The starting design is an 80-residue helical minibinder that rests its third and fourth helices against a largely helical face of its target, a Bartonella protein containing a co-chaperone DjlA N-terminal domain. Every structure and binding effect described here is a computational prediction, not a measurement.

Target: MFEGIANYFSRHNAVRKVAEDPATAAELLLLIHLGFADGEHSARETAVFSQIAEEQFNIPHEALPEVIKYLYDFGYETTTGQAAALFADMAPERRISLIENLMAIAAADRHIDADEVALIQRIAAILGVTPEEVVAARRRSV

Starting design: SMPTLLDFLGEYPPADHLPAIARYVRRYGRAGRFALRFQAFIVRKGFEHIFAGDPRLARLMRAFARTYEAHRDEIEALAR

Backbone model:
Amino acid sequence: MFEGIANYFSRHNAVRKVAEDPATAAELLLLIHLGFADGEHSARETAVFSQIAEEQFNIPHEALPEVIKYLYDFGYETTTGQAAALFADMAPERRISLIENLMAIAAADRHIDADEVALIQRIAAILGVTPEEVVAARRRSV
Amino acid sequence: SMPTLLDFLGEYPPADHLPAIARYVRRYGRAGRFALRFQAFIVRKGFEHIFAGDPRLARLMRAFARTYEAHRDEIEALAR
């Protein structure tokens, strides 16, 4: 009984926190764009996304379905370029961390296809991350 | 660090919110435009349930929603 009420408030509080933090919203949106391309996603990709959201962004597990729904819907109104551009002025470590998370999603099925590589390369170009930094991030993810 | 759009607008009376939004976008660039796009999206999606627990933010969000509806085309242009 009380667990259902607590989950309700936890879910809505998490959505509000994401709505108030554009950097968190933009990163999670980019991860959704990569992992949910063509409306397809795997259980492995969903698990990697959930781990990132919970561990790095403190989003409660029970809130993830609603957060994903909001960001997926917002994704129809926002380009990859618009979301990625927000990070161009951030510290290099933050930009590299984003690339590492994208590569973790892409590597979840132990297979990274050309469309995923191209998308990650496009995001890296927007962020000004060098080919050497991308290679370093890729090796840590594999 | 960059304030949230709602906290920024809280420094202005509602009658001044449209020029304040333009000032926010000018000051914070791409991050400001992204924040504005998302707040506008939240207005269209429906927001009362996610702000209900915070009367101050709910009041600011309602004021933003009124400004957005009155100046939709201009705010959408700023958010581009």

The binder's helix 3 presents F34, F38 and F41, which gather around the target's F74. Further along, binder R44 and K45 pair with target E77 and D73, while helix 4 reaches target H12, V15 and R16.

## K45->P

Binder K45, in helix 3, forms a salt bridge with target D73, leans on Y70 and sits near the similarly charged K69. What happens with proline here?

Prediction: Computed binding drops sharply, and no reliable bound arrangement emerges. Proline lacks a backbone hydrogen-bond donor and probably disrupts the helix.

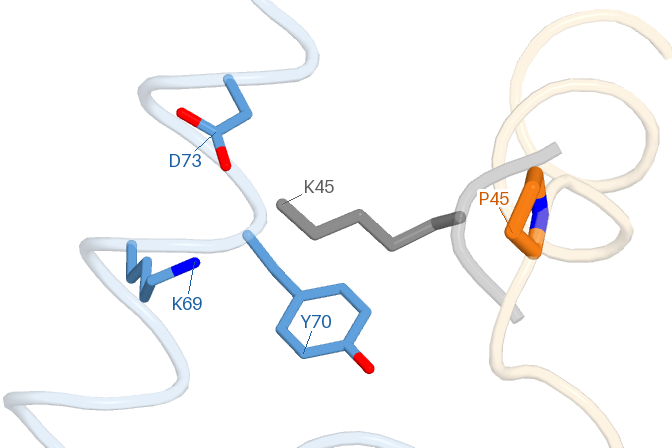
K45->P overlaid on the earlier pose, with the old side chain gray, the new one orange and target K69, Y70 and D73 blue. Only one of the repeated predictions is pictured each time, with dashes for its possible hydrogen bonds; the description keeps to bonds found in a majority of the models.

## F34->Y

Binder F34 nestles among the target's P22, A25, A26, F74, A83 and L86. What does adding a hydroxyl to make tyrosine do?

Prediction: This candidate is expected to be a far weaker binder, and its placement is uncertain. The greasy pocket may have neither room nor a partner for the hydroxyl.

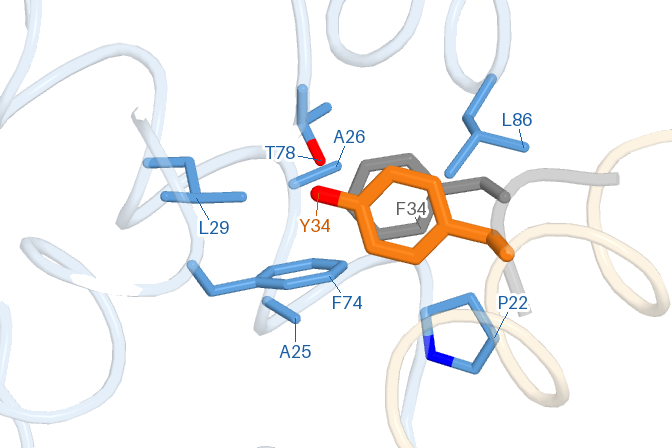
F34->Y among target residues including P22, A26, F74 and L86.

## K45->H

Back at binder K45, beside target K69, Y70 and D73, how does histidine compare?

Prediction: Computed binding goes up, making this the best design so far. H45 trades the lysine's contacts for a hydrogen bond to target E77. A mostly neutral side chain may also ease repulsion from K69 while preserving the helix.

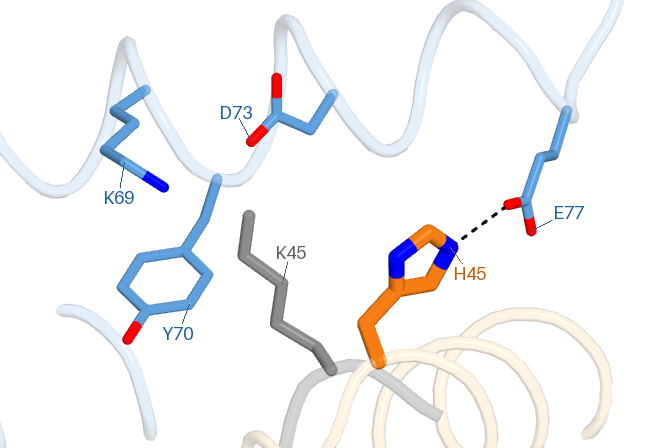
K45->H with target K69, Y70, D73 and E77.

## F51->K

In helix 4, binder F51 now lies against target R16 and E20. How does lysine fare between these charges?

Prediction: The predicted affinity falls steeply, with no dependable docking. Lysine could in principle pair with E20, but losing the broad ring and approaching the positive R16 probably cost more.

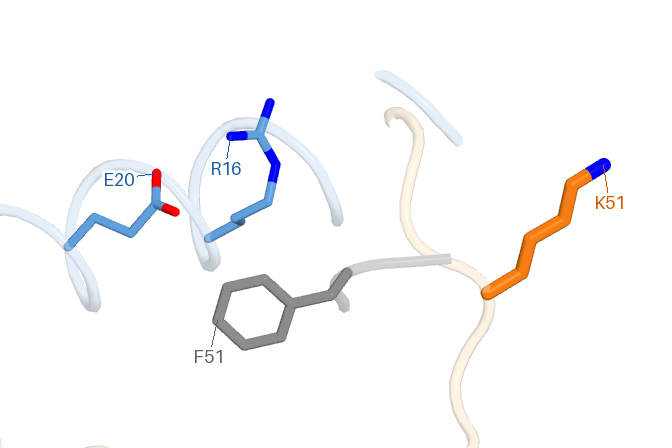
F51->K overlaid on the earlier pose, beside target R16 and E20.

## F41->I

Binder F41 covers target D73, F74 and E77. What if it becomes isoleucine, another hydrophobic residue?

Prediction: Computed binding goes far down, and the complex is no longer well defined. A shorter, branched side chain likely cannot cover the surface that the flat ring does.

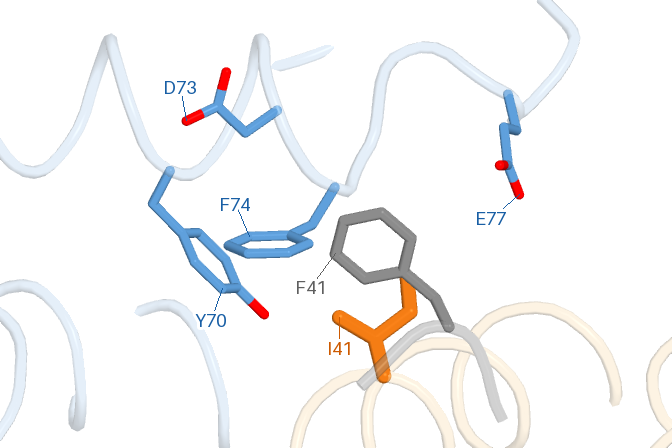
F41->I with target Y70, D73, F74 and E77.

## F38->Q

Binder F38 touches the target's nonpolar A19, A25, L71 and F74. What does polar glutamine do in their midst?

Prediction: A stronger binder is expected, and Q38 joins H45 in the best design so far. Glutamine still touches A19 and F74 and adds a hydrogen bond to target Y70, a plausible source of the gain. Neighbors shift too: binder F41 picks up contact with Y70, while binder H49 loses its hydrogen bond to it.

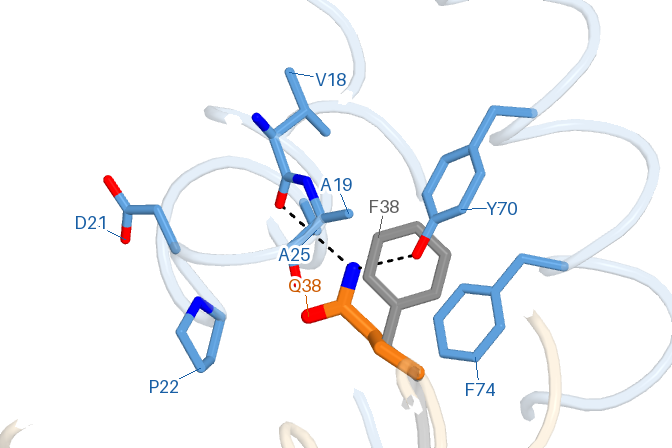
F38->Q with target residues including A19, A25, Y70 and F74.

## R37->L/F41->N

Binder R37 rests on target F74, and binder F41 spans Y70, D73, F74 and E77. What follows when they become leucine and asparagine?

Prediction: There is a large fall in predicted affinity. L37 touches target F74 and T78, while N41 keeps only F74 and E77. Reduced coverage at position 41 is a likely contributor, though this candidate alone cannot separate the changes.

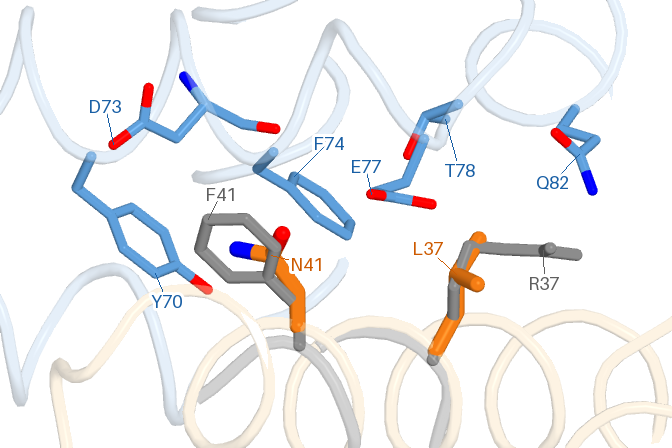
R37->L/F41->N with target residues including Y70, F74, E77 and T78.

## F34->N/F41->V

Binder F34 fills the pocket between target P22, F74 and L86, while binder F41 lies along the target helix bearing Y70 and E77. How do asparagine and valine serve in their places?

Prediction: Computed binding plunges, leaving no trustworthy view of the contacts. Removing both rings probably strips away much of the hydrophobic core of the interface.

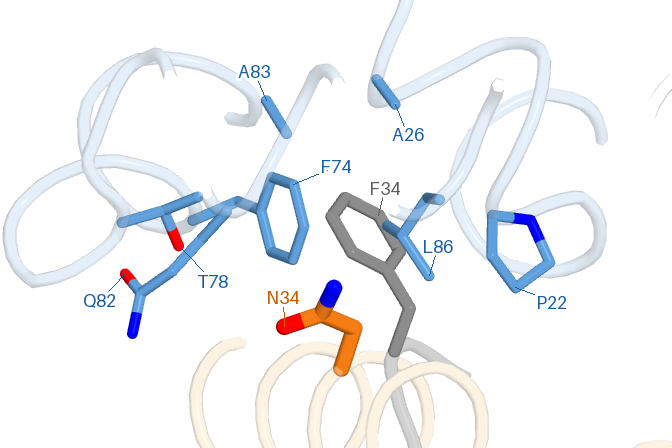
F34->N with target residues including P22, F74, A83 and L86.

## M2->P

Binder M2 sits in the opening loop and touches target P22. What does proline do there?

Prediction: The predicted affinity is about the same, so M2 stays. Proline makes no lasting contact with the target, suggesting that the methionine's contact matters little.

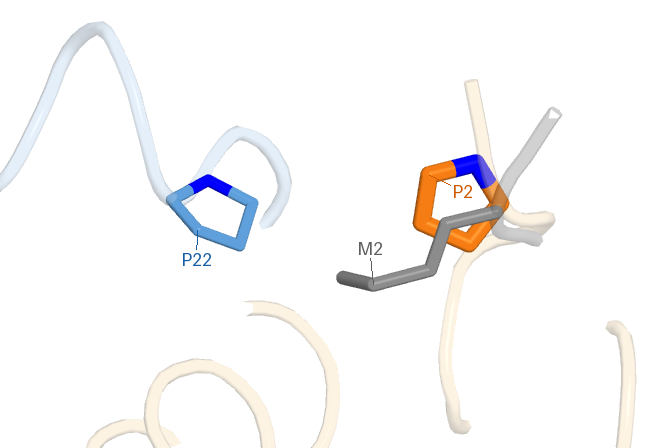
M2->P near target P22.

## L57->F

From helix 5, binder L57 meets target R16. How does the larger phenylalanine compare?

Prediction: This one is expected to be a weaker binder. The ring only grazes target R16 and E20, and binder F51 loses touch with E20. Despite some contacts gained along helix 3, the extra bulk may unsettle this edge.

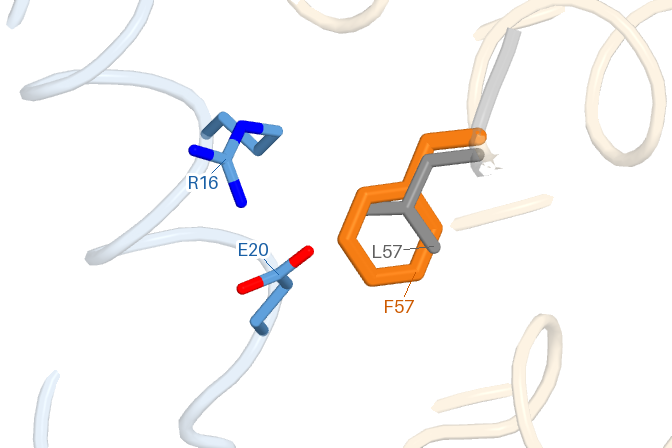
L57->F with target R16 and E20.

## R37->L

Binder R37 lies against target F74. What happens when it becomes leucine with no accompanying change?

Prediction: Computed binding goes down. L37 keeps F74 and adds target T78, so the contacts do not explain the loss. The drop is smaller than with R37->L/F41->N, suggesting that F41->N does harm of its own.

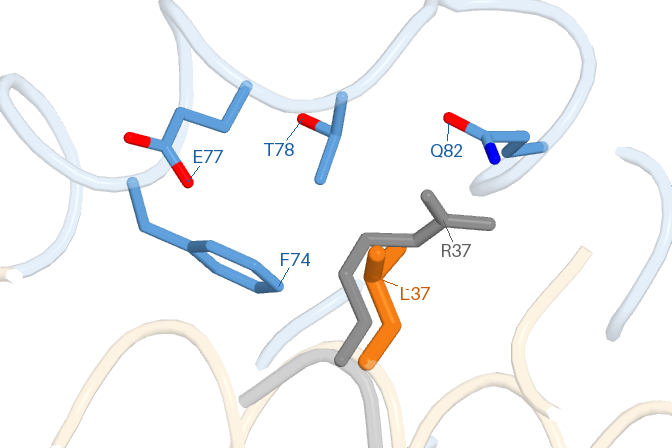
R37->L with target F74, E77, T78 and Q82.

## F34->E/Q38->N

Binder F34 occupies the target's nonpolar pocket, and binder Q38 touches target A19 and F74 while hydrogen-bonding to Y70. What do glutamate and asparagine make of these sites?

Prediction: A much weaker binder is expected, with no convincing placement on the target. Burying a charge is probably costly, and the shorter asparagine may miss Y70, but neither effect is isolated.

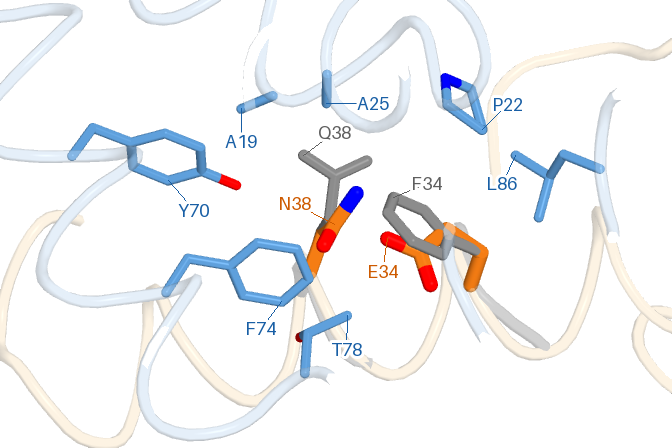
F34->E/Q38->N overlaid on the earlier pose, with target residues including A19, P22, Y70 and F74.

## A31->Q/F47->R

Binder A31, in helix 3, just brushes target P22 and L86, while binder F47, in helix 4, leans on target Y70. What comes of glutamine and arginine?

Prediction: The predicted affinity rises, and both changes enter the best design so far. Q31 sits more fully against P22 and L86, and R47 forms a salt bridge with target D73. Binder Q38 gains a hydrogen bond to the target backbone at A19, while binder R30 loses one at A85. The closer packing, the charge pair or both could account for the gain.

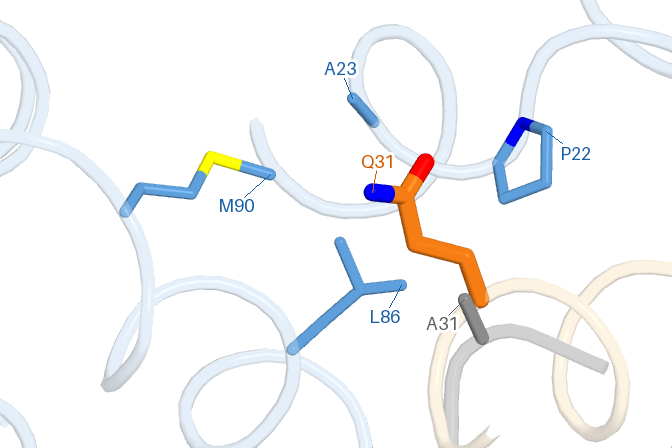
A31->Q with target P22, A23, L86 and M90.

## Q38->L/I50->V

Binder Q38 now hydrogen-bonds to target Y70 and the backbone of V18 and A19, while binder I50 touches target V15 and R16. How do leucine and valine compare?

Prediction: Computed binding falls a long way. L38 touches target A19, P22, A25, Y70 and F74, but its side chain cannot hydrogen-bond. Since V50 keeps the isoleucine's partners, the lost bonds are the likelier cause, though valine may contribute.

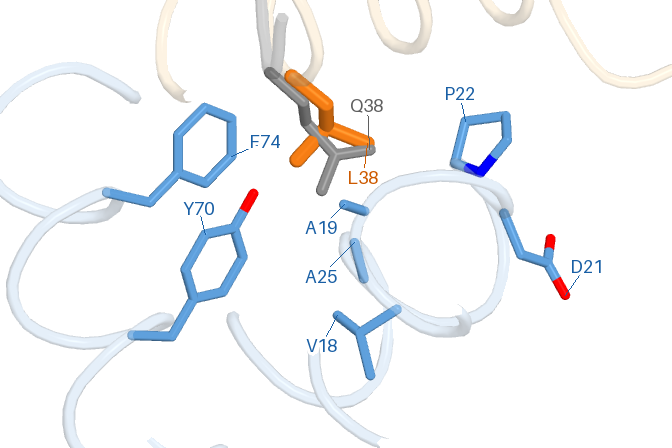
Q38->L with target residues including V18, A19, Y70 and F74.

## A35->S

Binder A35, in helix 3, makes only glancing contact with target P22. What difference does serine make?

Prediction: The predicted affinity drops heavily, and the binder's position becomes uncertain. So light a contact does not explain this. Serine may weaken the helix or bury an unpaired hydroxyl.

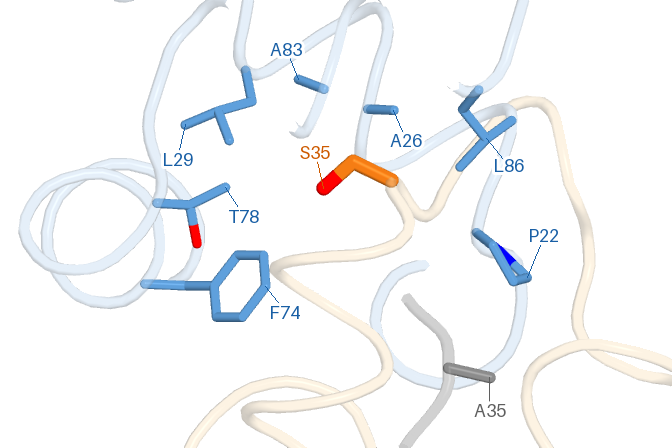
A35->S overlaid on the earlier pose, with target residues including P22, A26 and F74.

## F34->M

Binder F34 currently contacts target P22, A26, F74, T78, A83 and L86. How does methionine do in this pocket?

Prediction: Computed binding holds roughly level, and F34 is retained. M34 reaches P22, F74, T78 and L86 but not the two alanines. A fitting hydrophobic side chain apparently matters more here than aromaticity.

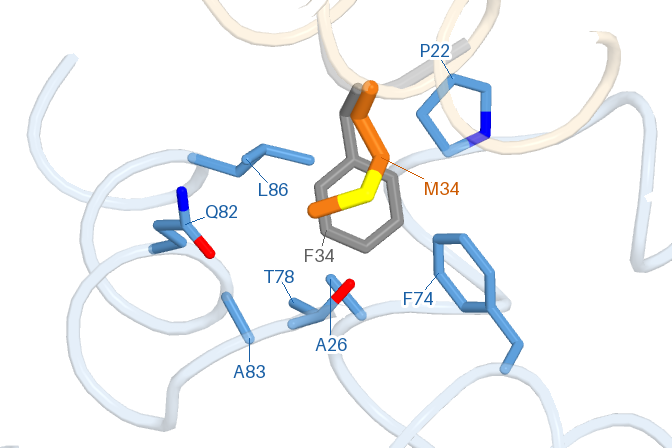
F34->M with target residues including P22, F74, T78 and L86.

## What this target wants

The best design overall carries A31->Q/F38->Q/K45->H/F47->R. It has a confidently modelled interface and is expected to be a far stronger binder than the starting design.

Final design: SMPTLLDFLGEYPPADHLPAIARYVRRYGRQGRFALRQQAFIVRHGREHIFAGDPRLARLMRAFARTYEAHRDEIEALAR

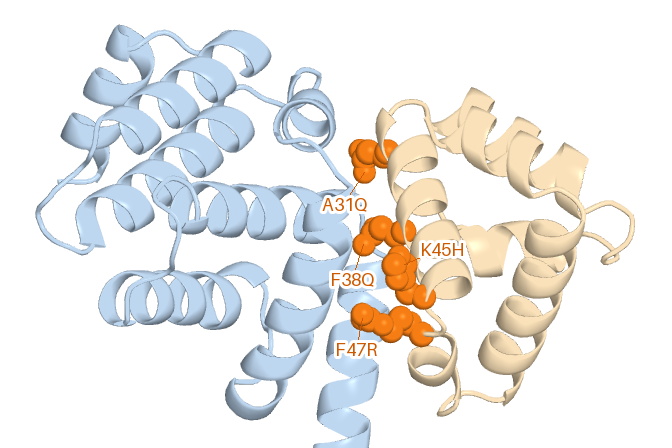
The final complex, with the target pale blue, the binder pale orange and side chains that differ from the start as orange spheres.

The predictions favor an intact helix 3 with two hydrophobic anchors. Binder position 34 takes phenylalanine or methionine in the pocket lined by target P22, F74 and L86, and position 41 does best with phenylalanine across target Y70, D73, F74 and E77. Between the anchors, glutamine is preferred at 38, where it hydrogen-bonds to the target's backbone and Y70.

Around that core, the predictions favor partners for the target's acidic residues: binder R44 and H45 for E77, and binder R47 for D73, though R47 is tested only together with Q31. They also favor keeping binder R37 against target F74, and binder F51 and L57 against target R16.

In the binder, they argue against proline at 45, serine at 35, lysine at 51 and phenylalanine at 57, as well as polar groups at 34 and smaller side chains at 41.